# Fitting a minibinder to a strand edge and its neighbouring helices

An exposed strand edge beside a group of helices poses two chemical problems at once. The strand offers backbone groups that need hydrogen-bond partners in register, while the helices offer a mix of leucines, tyrosines and arginines that call for complementary side chains. That was the site an 85-residue minibinder faced on a Lar family restriction alleviation protein from Pseudomonas aeruginosa.

Target sequence: MAEELKPCPFCGCSMRLESNRDWHRIVGDHALECAFSDSETMMVPATKEQRDIAVSDWNTRAIPAGHVVVPRELLERLYSSDTATALMAAAELRAILYP

Starting binder sequence: SPSSPYVTVSKDMLNIFILAPNAPPEEFKAIIDVAMEKEPSKEEAKELATISFNANIALYEKAGDKESVKLLKKHKKEFLKAIDN

The two are predicted to dock like this:
């Protein structure tokens, strides 16, 4: 039985294991702007040990309880020298906290 | 990449970031107490709070609101002291 992959912790998409003779790969159809899009695909040698390690590593990426994922640029805009930009960034962050 | 476009932060630290400049002193202390329960290290909490207060002080300096700047500098000092206790 293949181990069950957790959904993407950012966008919630289903994840799947693709394999051939040479490698295993963990992939998902991530939402647009997902933090874990194509650059987060894991590819490992085609052994059971390496597969199990990759699945475990993926499943430990869950967002900790009481945490949220926010755009880095949004936090950087909070420090903007333009007052209107910074105040809008604060409002956007509040909307993430209290949707 | 060397800089992810996303950051994972505690909700309590975000409350410090967005509410500190506008909170009355007593509400600000309550936000501090909740943030301490989420167990960032004292050094992490001081660094994040310093960033937040300095950004908000700069906002009010740019707006010419000298009274808010004075209040925020006072609140920053009180917040950093509270983390040590």
């Amino acid at each position: 039985m293949a181990e069950e992959l957790k959904p993407c912790p950012f966008c919630g998409c289903s994840m799947r294991l693709e394999s051939n003779r040479d490698w295993h790969r963990i992939v998902g159809d991530h939402a647009l702007e997902c933090a874990f899009s194509d650059s987060e695909t894991m590819m490992v040698p085609a052994t059971k040990e390496q597969r199990d390690i990759a699945v475990s590593d993926w499943n430990t990426r869950a967002i900790p309880a009481g945490h949220v994922v926010v755009p880095r640029e949004l936090l950087e805009r909070l420090y903007s020298s333009d007052t209107a930009t910074a105040l809008m960034a604060a409002a956007e962050l509040r909307a993430i906290l209290y949707p | 990449s060397p800089s992810s476009p996303y950051v994972t932060v505690s909700k309590d630290m975000l409350n410090i970031f967005i509410l500190a400049p506008n909170a009355p002193p007593e509400e600000f202390k309550a936000i501090i107490d909740v943030a301490m329960e989420k167990e960032p290290s004292k050094e992490e909490a001081k660094e994040l709070a310093t960033i937040s207060f300095n950004a908000n002080i700069a906002l009010y300096e740019k707006a010419g609101d000298k009274e808010s700047v004075k209040l925020l500098k006072k609140h920053k000092k009180e917040f950093l002291k509270a983390i040590d206790n």

Every structure and outcome here came from prediction, and none was measured.

In the starting model, binder Val7 and Val9 paired their backbones with target Val70 and Val68. Binder Pro5 and Lys11 extended that pairing to target Arg72 and Gly66. The binder's first helix then laid Leu14, Phe17 and Ile18 across target Leu78, Leu93, Arg94 and Leu97. This was the first working design.

## 1. L14D

The L14D mutant ranked lower than the start and was dropped. Binder Leu14, in the first helix, had rested against target Leu93 and Leu97, and with aspartate there the binder could not be placed reliably. The likely cost was burying a carboxylate among leucines, which offer nothing to replace the water it loses.

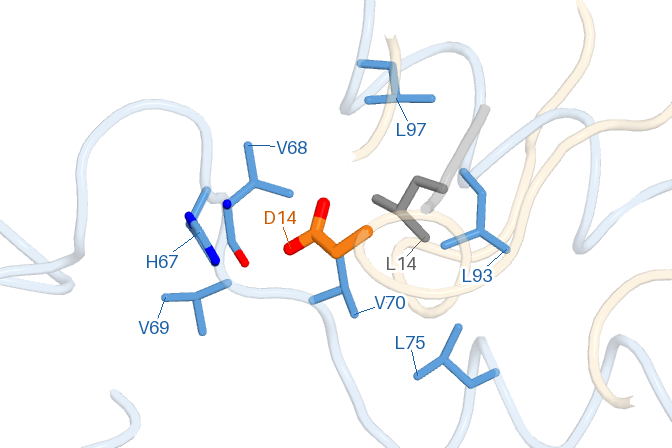
L14D laid onto the earlier pose, with the old side chain in gray, the new one in orange and target residues, including Leu93 and Leu97, in blue. Dashes in these pictures mark polar contacts in a single prediction; some don't hold up in repeat predictions, and the text doesn't count them.

## 2. V9I/P21T/L59K

Together, V9I/P21T/L59K came out ahead in the prediction and became the working design. On the binder's strand, Ile9 kept the backbone bond to target Val68, and its larger side chain reached Val70. In the first helix, Thr21 met target Leu78 and Tyr79, where proline had made no lasting contact. Lys59, in the binder's third helix, stayed clear of the target.

The pose shifted, adding a backbone hydrogen bond from binder Phe17 to target Tyr79 and a salt bridge from binder Glu47 to target Arg72. The swaps at 9 and 21 looked the likelier contributors, but this mutant could not apportion the credit.

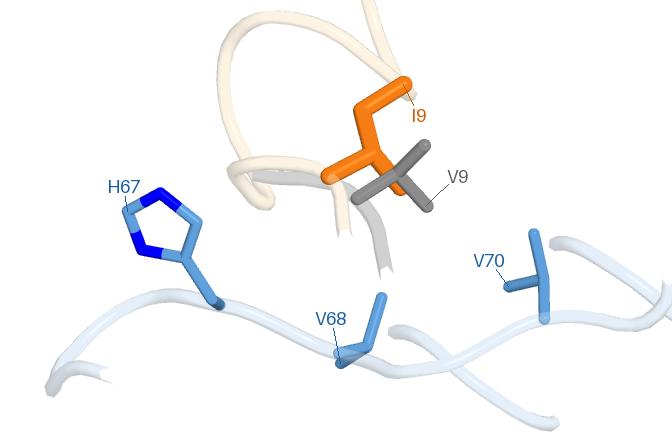
V9I beside target His67, Val68 and Val70.

## 3. Y6L/I9M/S52L

Y6L/I9M/S52L finished about level with the working design and was not kept. On the binder's strand, Leu6 retained target Phe10 and Val69 but lost Ala35 and Pro71, while Met9 kept its backbone pairing and let go of target Val70. In the third helix, Leu52 replaced serine's hydrogen bond to target Tyr79 with nonpolar contact. Either each change was mild or their effects cancelled.

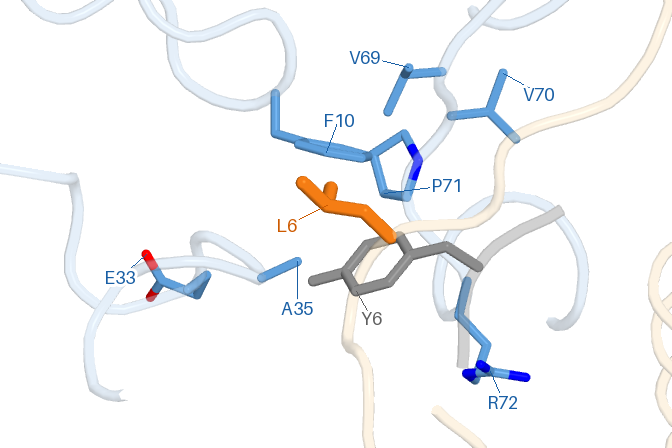
Y6L among target residues including Phe10, Ala35, Val69 and Pro71.

## 4. I9V/L14E/F17Q

With I9V/L14E/F17Q, the design fell far behind, and the swaps were discarded. No dependable binding geometry emerged. Binder Ile9 had touched target Val70, Leu14 had covered target Leu93 and Leu97, and Phe17 had lain against target Leu75, Leu78 and Tyr79. Shrinking one side chain and making the other two charged or polar probably removed too much of the binder's hydrophobic face.

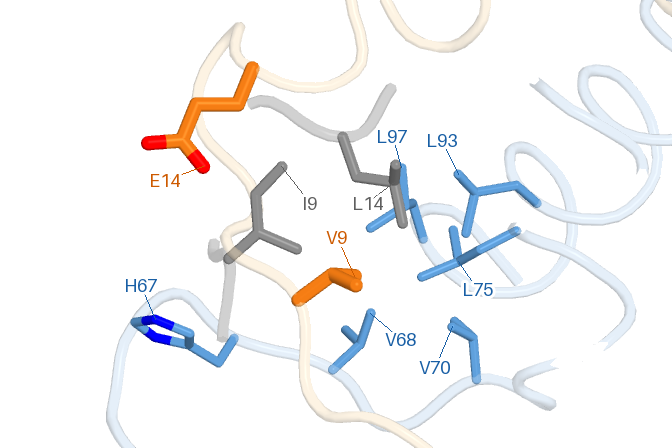
I9V and L14E near target Val68, Val70, Leu75, Leu93 and Leu97.

## 5. K11G/L14A/A55L

The K11G/L14A/A55L mutant ranked far lower, and its position on the target was uncertain. Glycine removed the lysine stem that had lain along target Val68 and Leu97, and may have loosened the start of the binder's first helix. Ala14 offered less to target Leu93 and Leu97, while Leu55 added bulk where the third helix met target Tyr79. Any of these could have contributed.

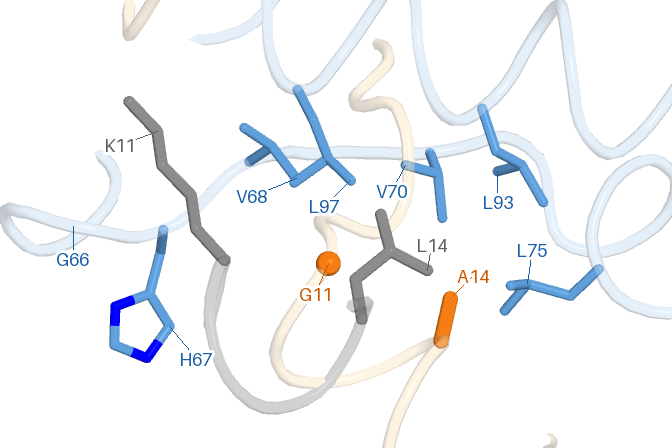
K11G and L14A laid onto the earlier pose, near target Gly66, Val68, Leu93 and Leu97.

## 6. S3N

S3N left the ranking essentially unchanged, so serine stayed. In the binder's N-terminal loop, Ser3 had no persistent partner. Asparagine grazed target Arg72, and binder Ser1 gained a backbone hydrogen bond to the same residue. Contacts from an exposed, presumably mobile tail seemed to be worth little.

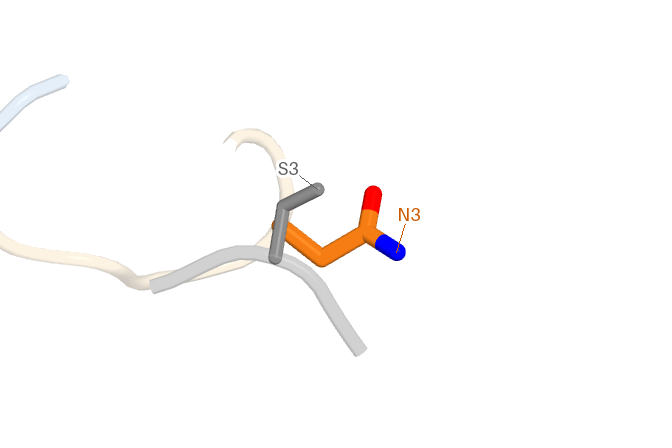
S3N, with no target residue close enough to draw.

## 7. S10T/K11F/F17L

S10T/K11F/F17L came out far behind, with no trustworthy pose. Binder Ser10 had sat against target His67, and binder Lys11 had secured the turn from strand to helix at target Gly66, Val68 and Leu97. A rigid ring might have fitted that corner poorly, and Leu17 might not have spanned target Leu75, Leu78 and Tyr79 as phenylalanine had. The three effects could not be separated.

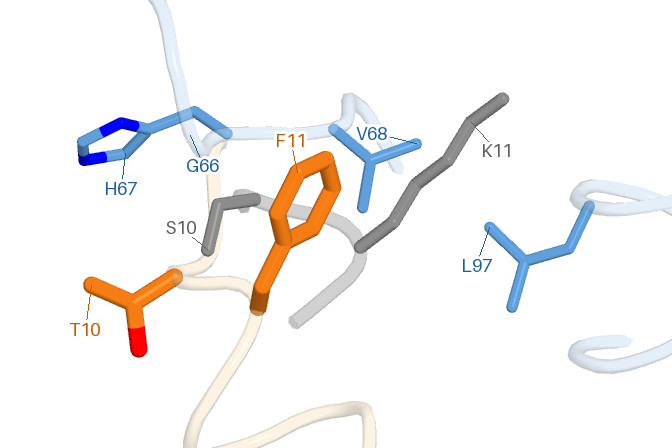
K11F and S10T beside target Gly66, His67, Val68 and Leu97.

## 8. K38H

The prediction made little distinction between K38H and the working design, which was retained. Neither lysine nor histidine engaged the target from this spot in the binder's second helix, consistent with a position outside the interface. Binder Tyr6 lost contact with target Phe10 at no apparent cost.

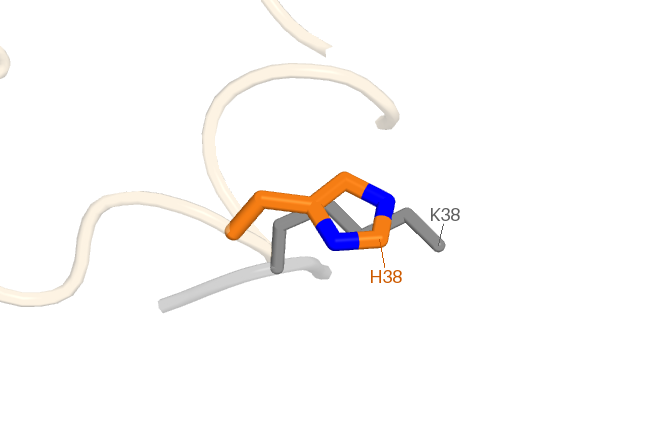
K38H with the old binder laid onto the new pose and no target residue near enough to show.

## 9. E47I

E47I ranked higher and was carried forward. Glu47, in the binder's third helix, had formed a salt bridge with target Arg72, whereas isoleucine only brushed that arginine. The contacts did not explain the gain. An exposed salt bridge often contributes little because water already satisfies both partners, and this one appeared dispensable.

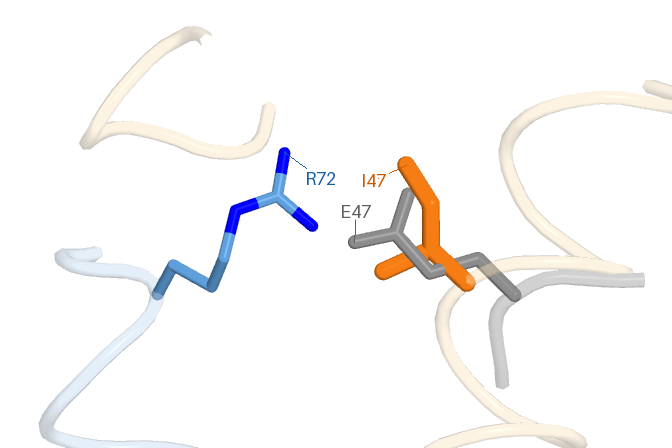
E47I next to target Arg72.

## 10. Y6L/V7T/L14M

Y6L/V7T/L14M roughly tied with the new working design and was set aside. Binder Leu6 exchanged target Pro71 for Phe10, and binder Thr7 kept its backbone bond to target Val70 but lost Leu75. Binder Met14 held target Leu93 and Leu97 and spread to Val68, Val70 and Ile96, while binder Phe17 parted from target Tyr79. In this company, position 14 appeared to accept another sizeable hydrophobic residue, though its wider reach brought no net gain.

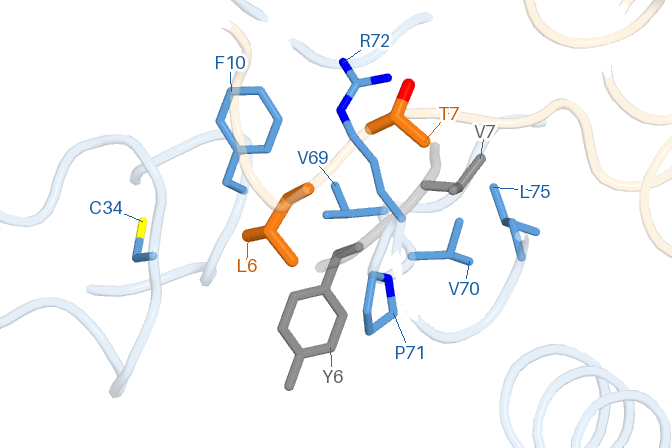
Y6L and V7T near target Phe10, Val69, Val70, Pro71 and Arg72, with the old binder laid onto the new pose.

## 11. I9V

Reverting to valine through I9V put the design far behind, so isoleucine stayed. The backbone bond to target Val68 survived, but the pose shifted. Binder Phe17 lost target Tyr79 and binder Ile51 lost target Leu75, and new contacts, including a salt bridge from binder Glu43 to target Arg72, did not compensate. This isolated the value of Ile9, whose extra carbon probably helped set how the whole binder sat.

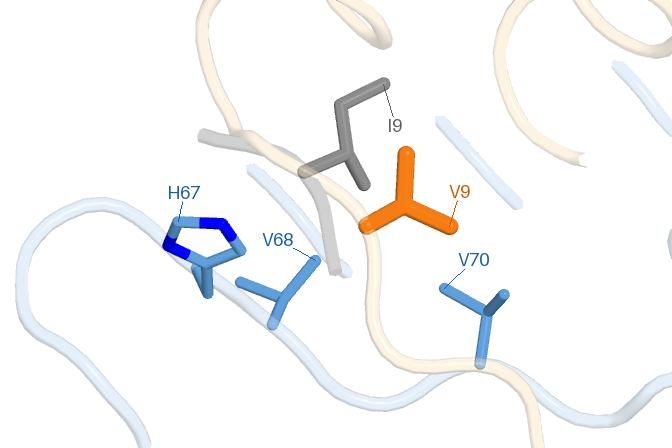
I9V beside target His67, Val68 and Val70.

## 12. F17G

F17G ranked lower and was not adopted. Without its ring, this first-helix position lost target Leu75, Leu78 and Tyr79, along with the backbone hydrogen bond to Tyr79. The binder resettled, bringing its Ile47 and Thr50 against target Leu78. The third helix seemed to fill the gap only partly, and glycine may also have weakened the first helix.

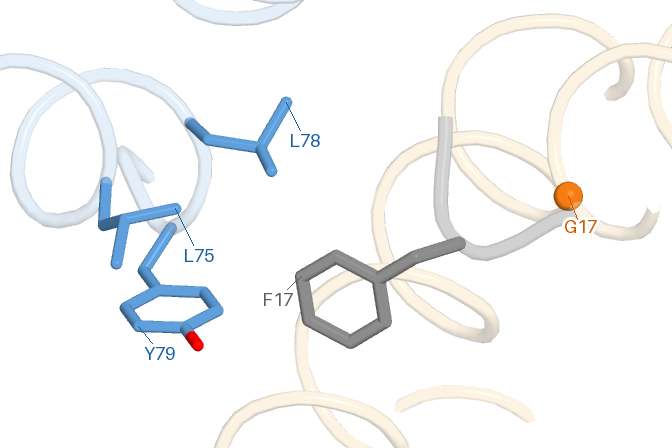
F17G facing target Leu75, Leu78 and Tyr79.

## 13. T8A

T8A came out far ahead in the prediction and became the working design. Thr8, on the binder's strand, had leaned on target His67, while alanine only skimmed His67, Val68 and Val69. The pose shifted so that binder Tyr6 reached target Glu33 and Cys34, and binder Ile9 met target Val70. In exchange, binder Val7 left target Leu75 and binder Phe17 left target Tyr79.

Threonine usually suits a strand better than alanine does, so strand preference was an unlikely explanation. The smaller side chain plausibly gave its neighbours room to settle against the target.

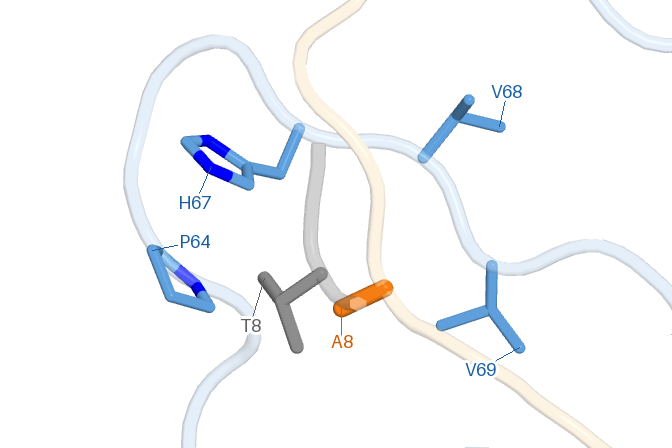
T8A near target Pro64, His67, Val68 and Val69.

## 14. S10D

The S10D swap ranked lower, and serine was retained. At the end of the binder's strand, both residues made only glancing contact with target Gly66 and His67, so the local contacts gave no clear reason. Farther along, binder Tyr6 lost target Glu33 and Cys34, suggesting that aspartate, a poor strand former, disturbed the strand's seating.

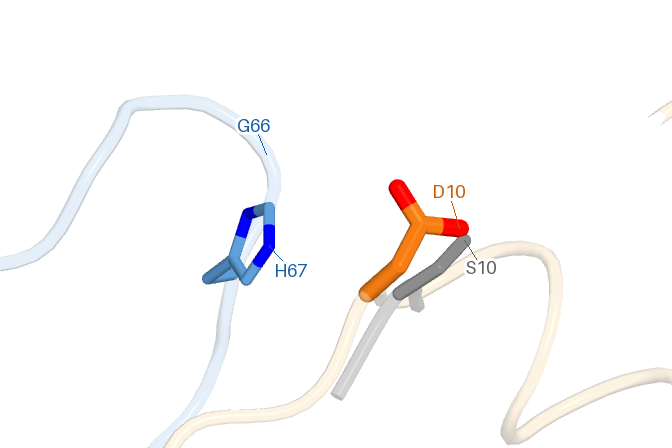
S10D beside target Gly66 and His67.

## 15. Y6E

Y6E landed far behind the working design. Binder Tyr6 had hydrogen-bonded to the backbone of target Glu33 and nestled among Glu33, Cys34, Ala35, Val69 and Pro71. Glutamate kept only target Val69. The swap removed a ring that bridged the target's loop and strand, and a negative charge near target Glu33 may have added repulsion.

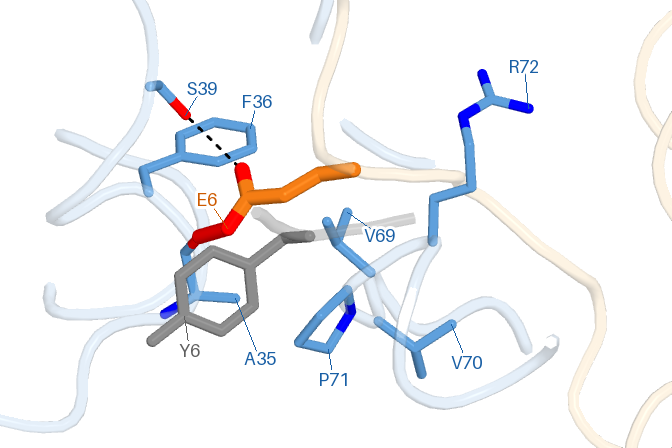
Y6E among target residues including Ala35, Phe36, Val69 and Pro71.

## 16. F17I

With F17I the ranking dropped far, and phenylalanine stayed. By now binder Phe17 made only light contact with target Leu78, and isoleucine actually engaged it more fully. However, binder Thr21 lost target Leu78 and Ala86, and binder Ile47 lost target Tyr79. The ring may therefore have served to position the surrounding helices, a job that neither a β-branched residue nor glycine could do.

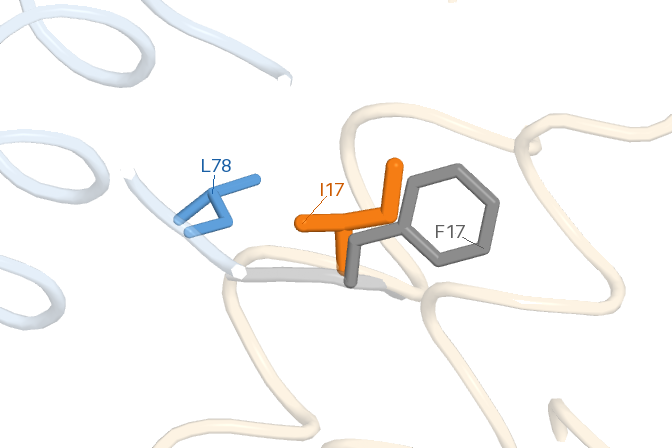
F17I next to target Leu78.

## 17. Y6K

The Y6K mutant came out behind and was dropped. Lysine lay along target Val69 and Val70 but gave up Pro71 and the loop from Glu33 to Ala35, and binder Ser4 lost its hydrogen bond to target Arg72. The setback was smaller than with glutamate, as might be expected near an acidic residue. That both charges ranked lower pointed to the lost tyrosine contacts as the shared cause.

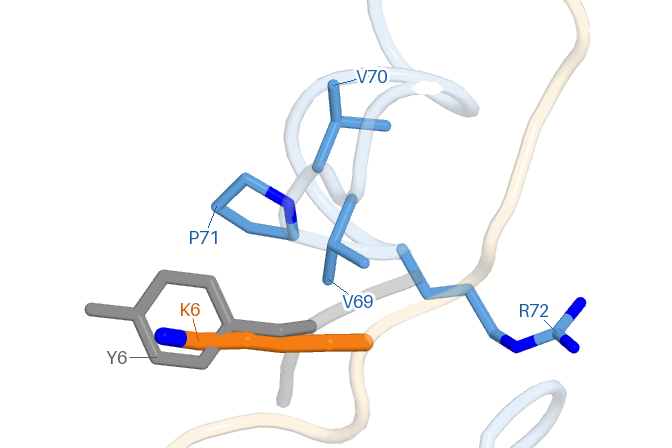
Y6K near target Val69, Val70, Pro71 and Arg72, with the old binder laid onto the new pose.

## 18. V7L

V7L ranked far lower, leaving the working design unchanged. Binder Leu7 kept the backbone bond to target Val70 but lost contact with Arg72. Binder Tyr6 also came away from target Glu33 and Cys34, and binder Ile9 from target Leu75. Binder Phe17 regained several contacts without rescuing the result. Since threonine had been tolerated here in an earlier combination, β-branching may have mattered more than hydrophobicity.

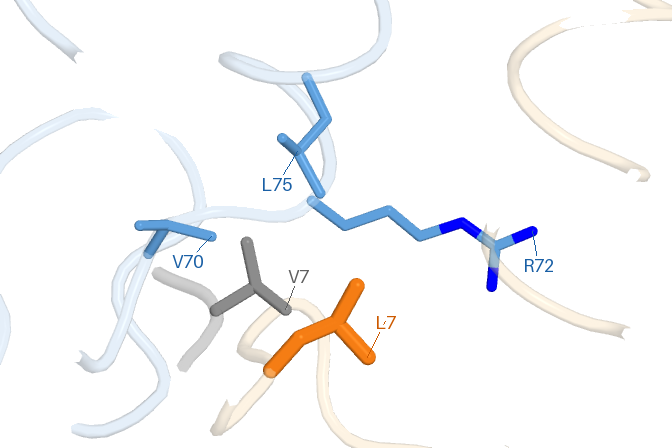
V7L beside target Val70, Arg72 and Leu75.

## The final design and what this target wanted

The best design overall was mutant 13, which carried T8A/V9I/P21T/E47I/L59K. It ranked far higher than the start, and its interface was predicted with confidence.

Final binder sequence: SPSSPYVAISKDMLNIFILATNAPPEEFKAIIDVAMEKEPSKEEAKILATISFNANIAKYEKAGDKESVKLLKKHKKEFLKAIDN

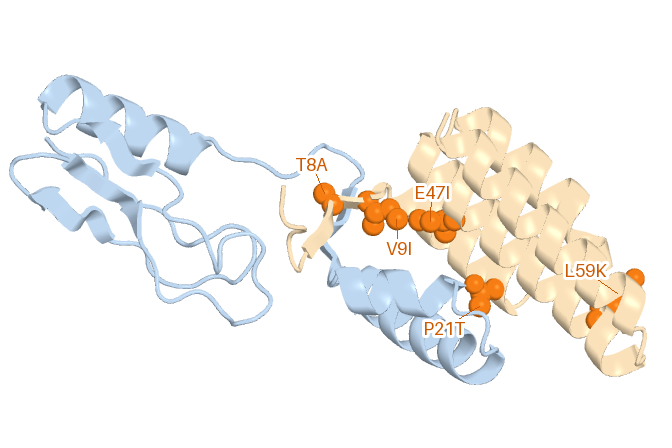
The whole final complex, with the target in pale blue, the binder in pale orange and the side chains that differ from the start as orange spheres.

The predictions favored a binder strand paired along target Gly66 to Arg72, with closely specified side chains. They preferred tyrosine at binder position 6, spanning target Pro71 and the Glu33 loop, followed by a β-branched residue at 7, a small alanine at 8 and isoleucine at 9. Leucine at 6 and methionine at 9 were tolerated, but were seen only in combinations made before T8A shifted the pose.

In the binder's first helix, the models favored a substantial hydrophobic residue at 14 against target Leu93 and Leu97, and phenylalanine at 17. Binder Lys11, Asn15, Ile18 and Thr21 completed that face, though none was tested alone. In the third helix, isoleucine was preferred to glutamate at 47, where it ended up alongside binder Thr50 and Ile51 on target Tyr79.

For predicted binding, the things to avoid on the binder were a charge at 6, an acid at 10 or 14, glycine or isoleucine at 17, and the seemingly conservative leucine at 7 or valine at 9. Across the site, the predictions favored close shape fit along the strand and a hydrophobic face toward the target's helices.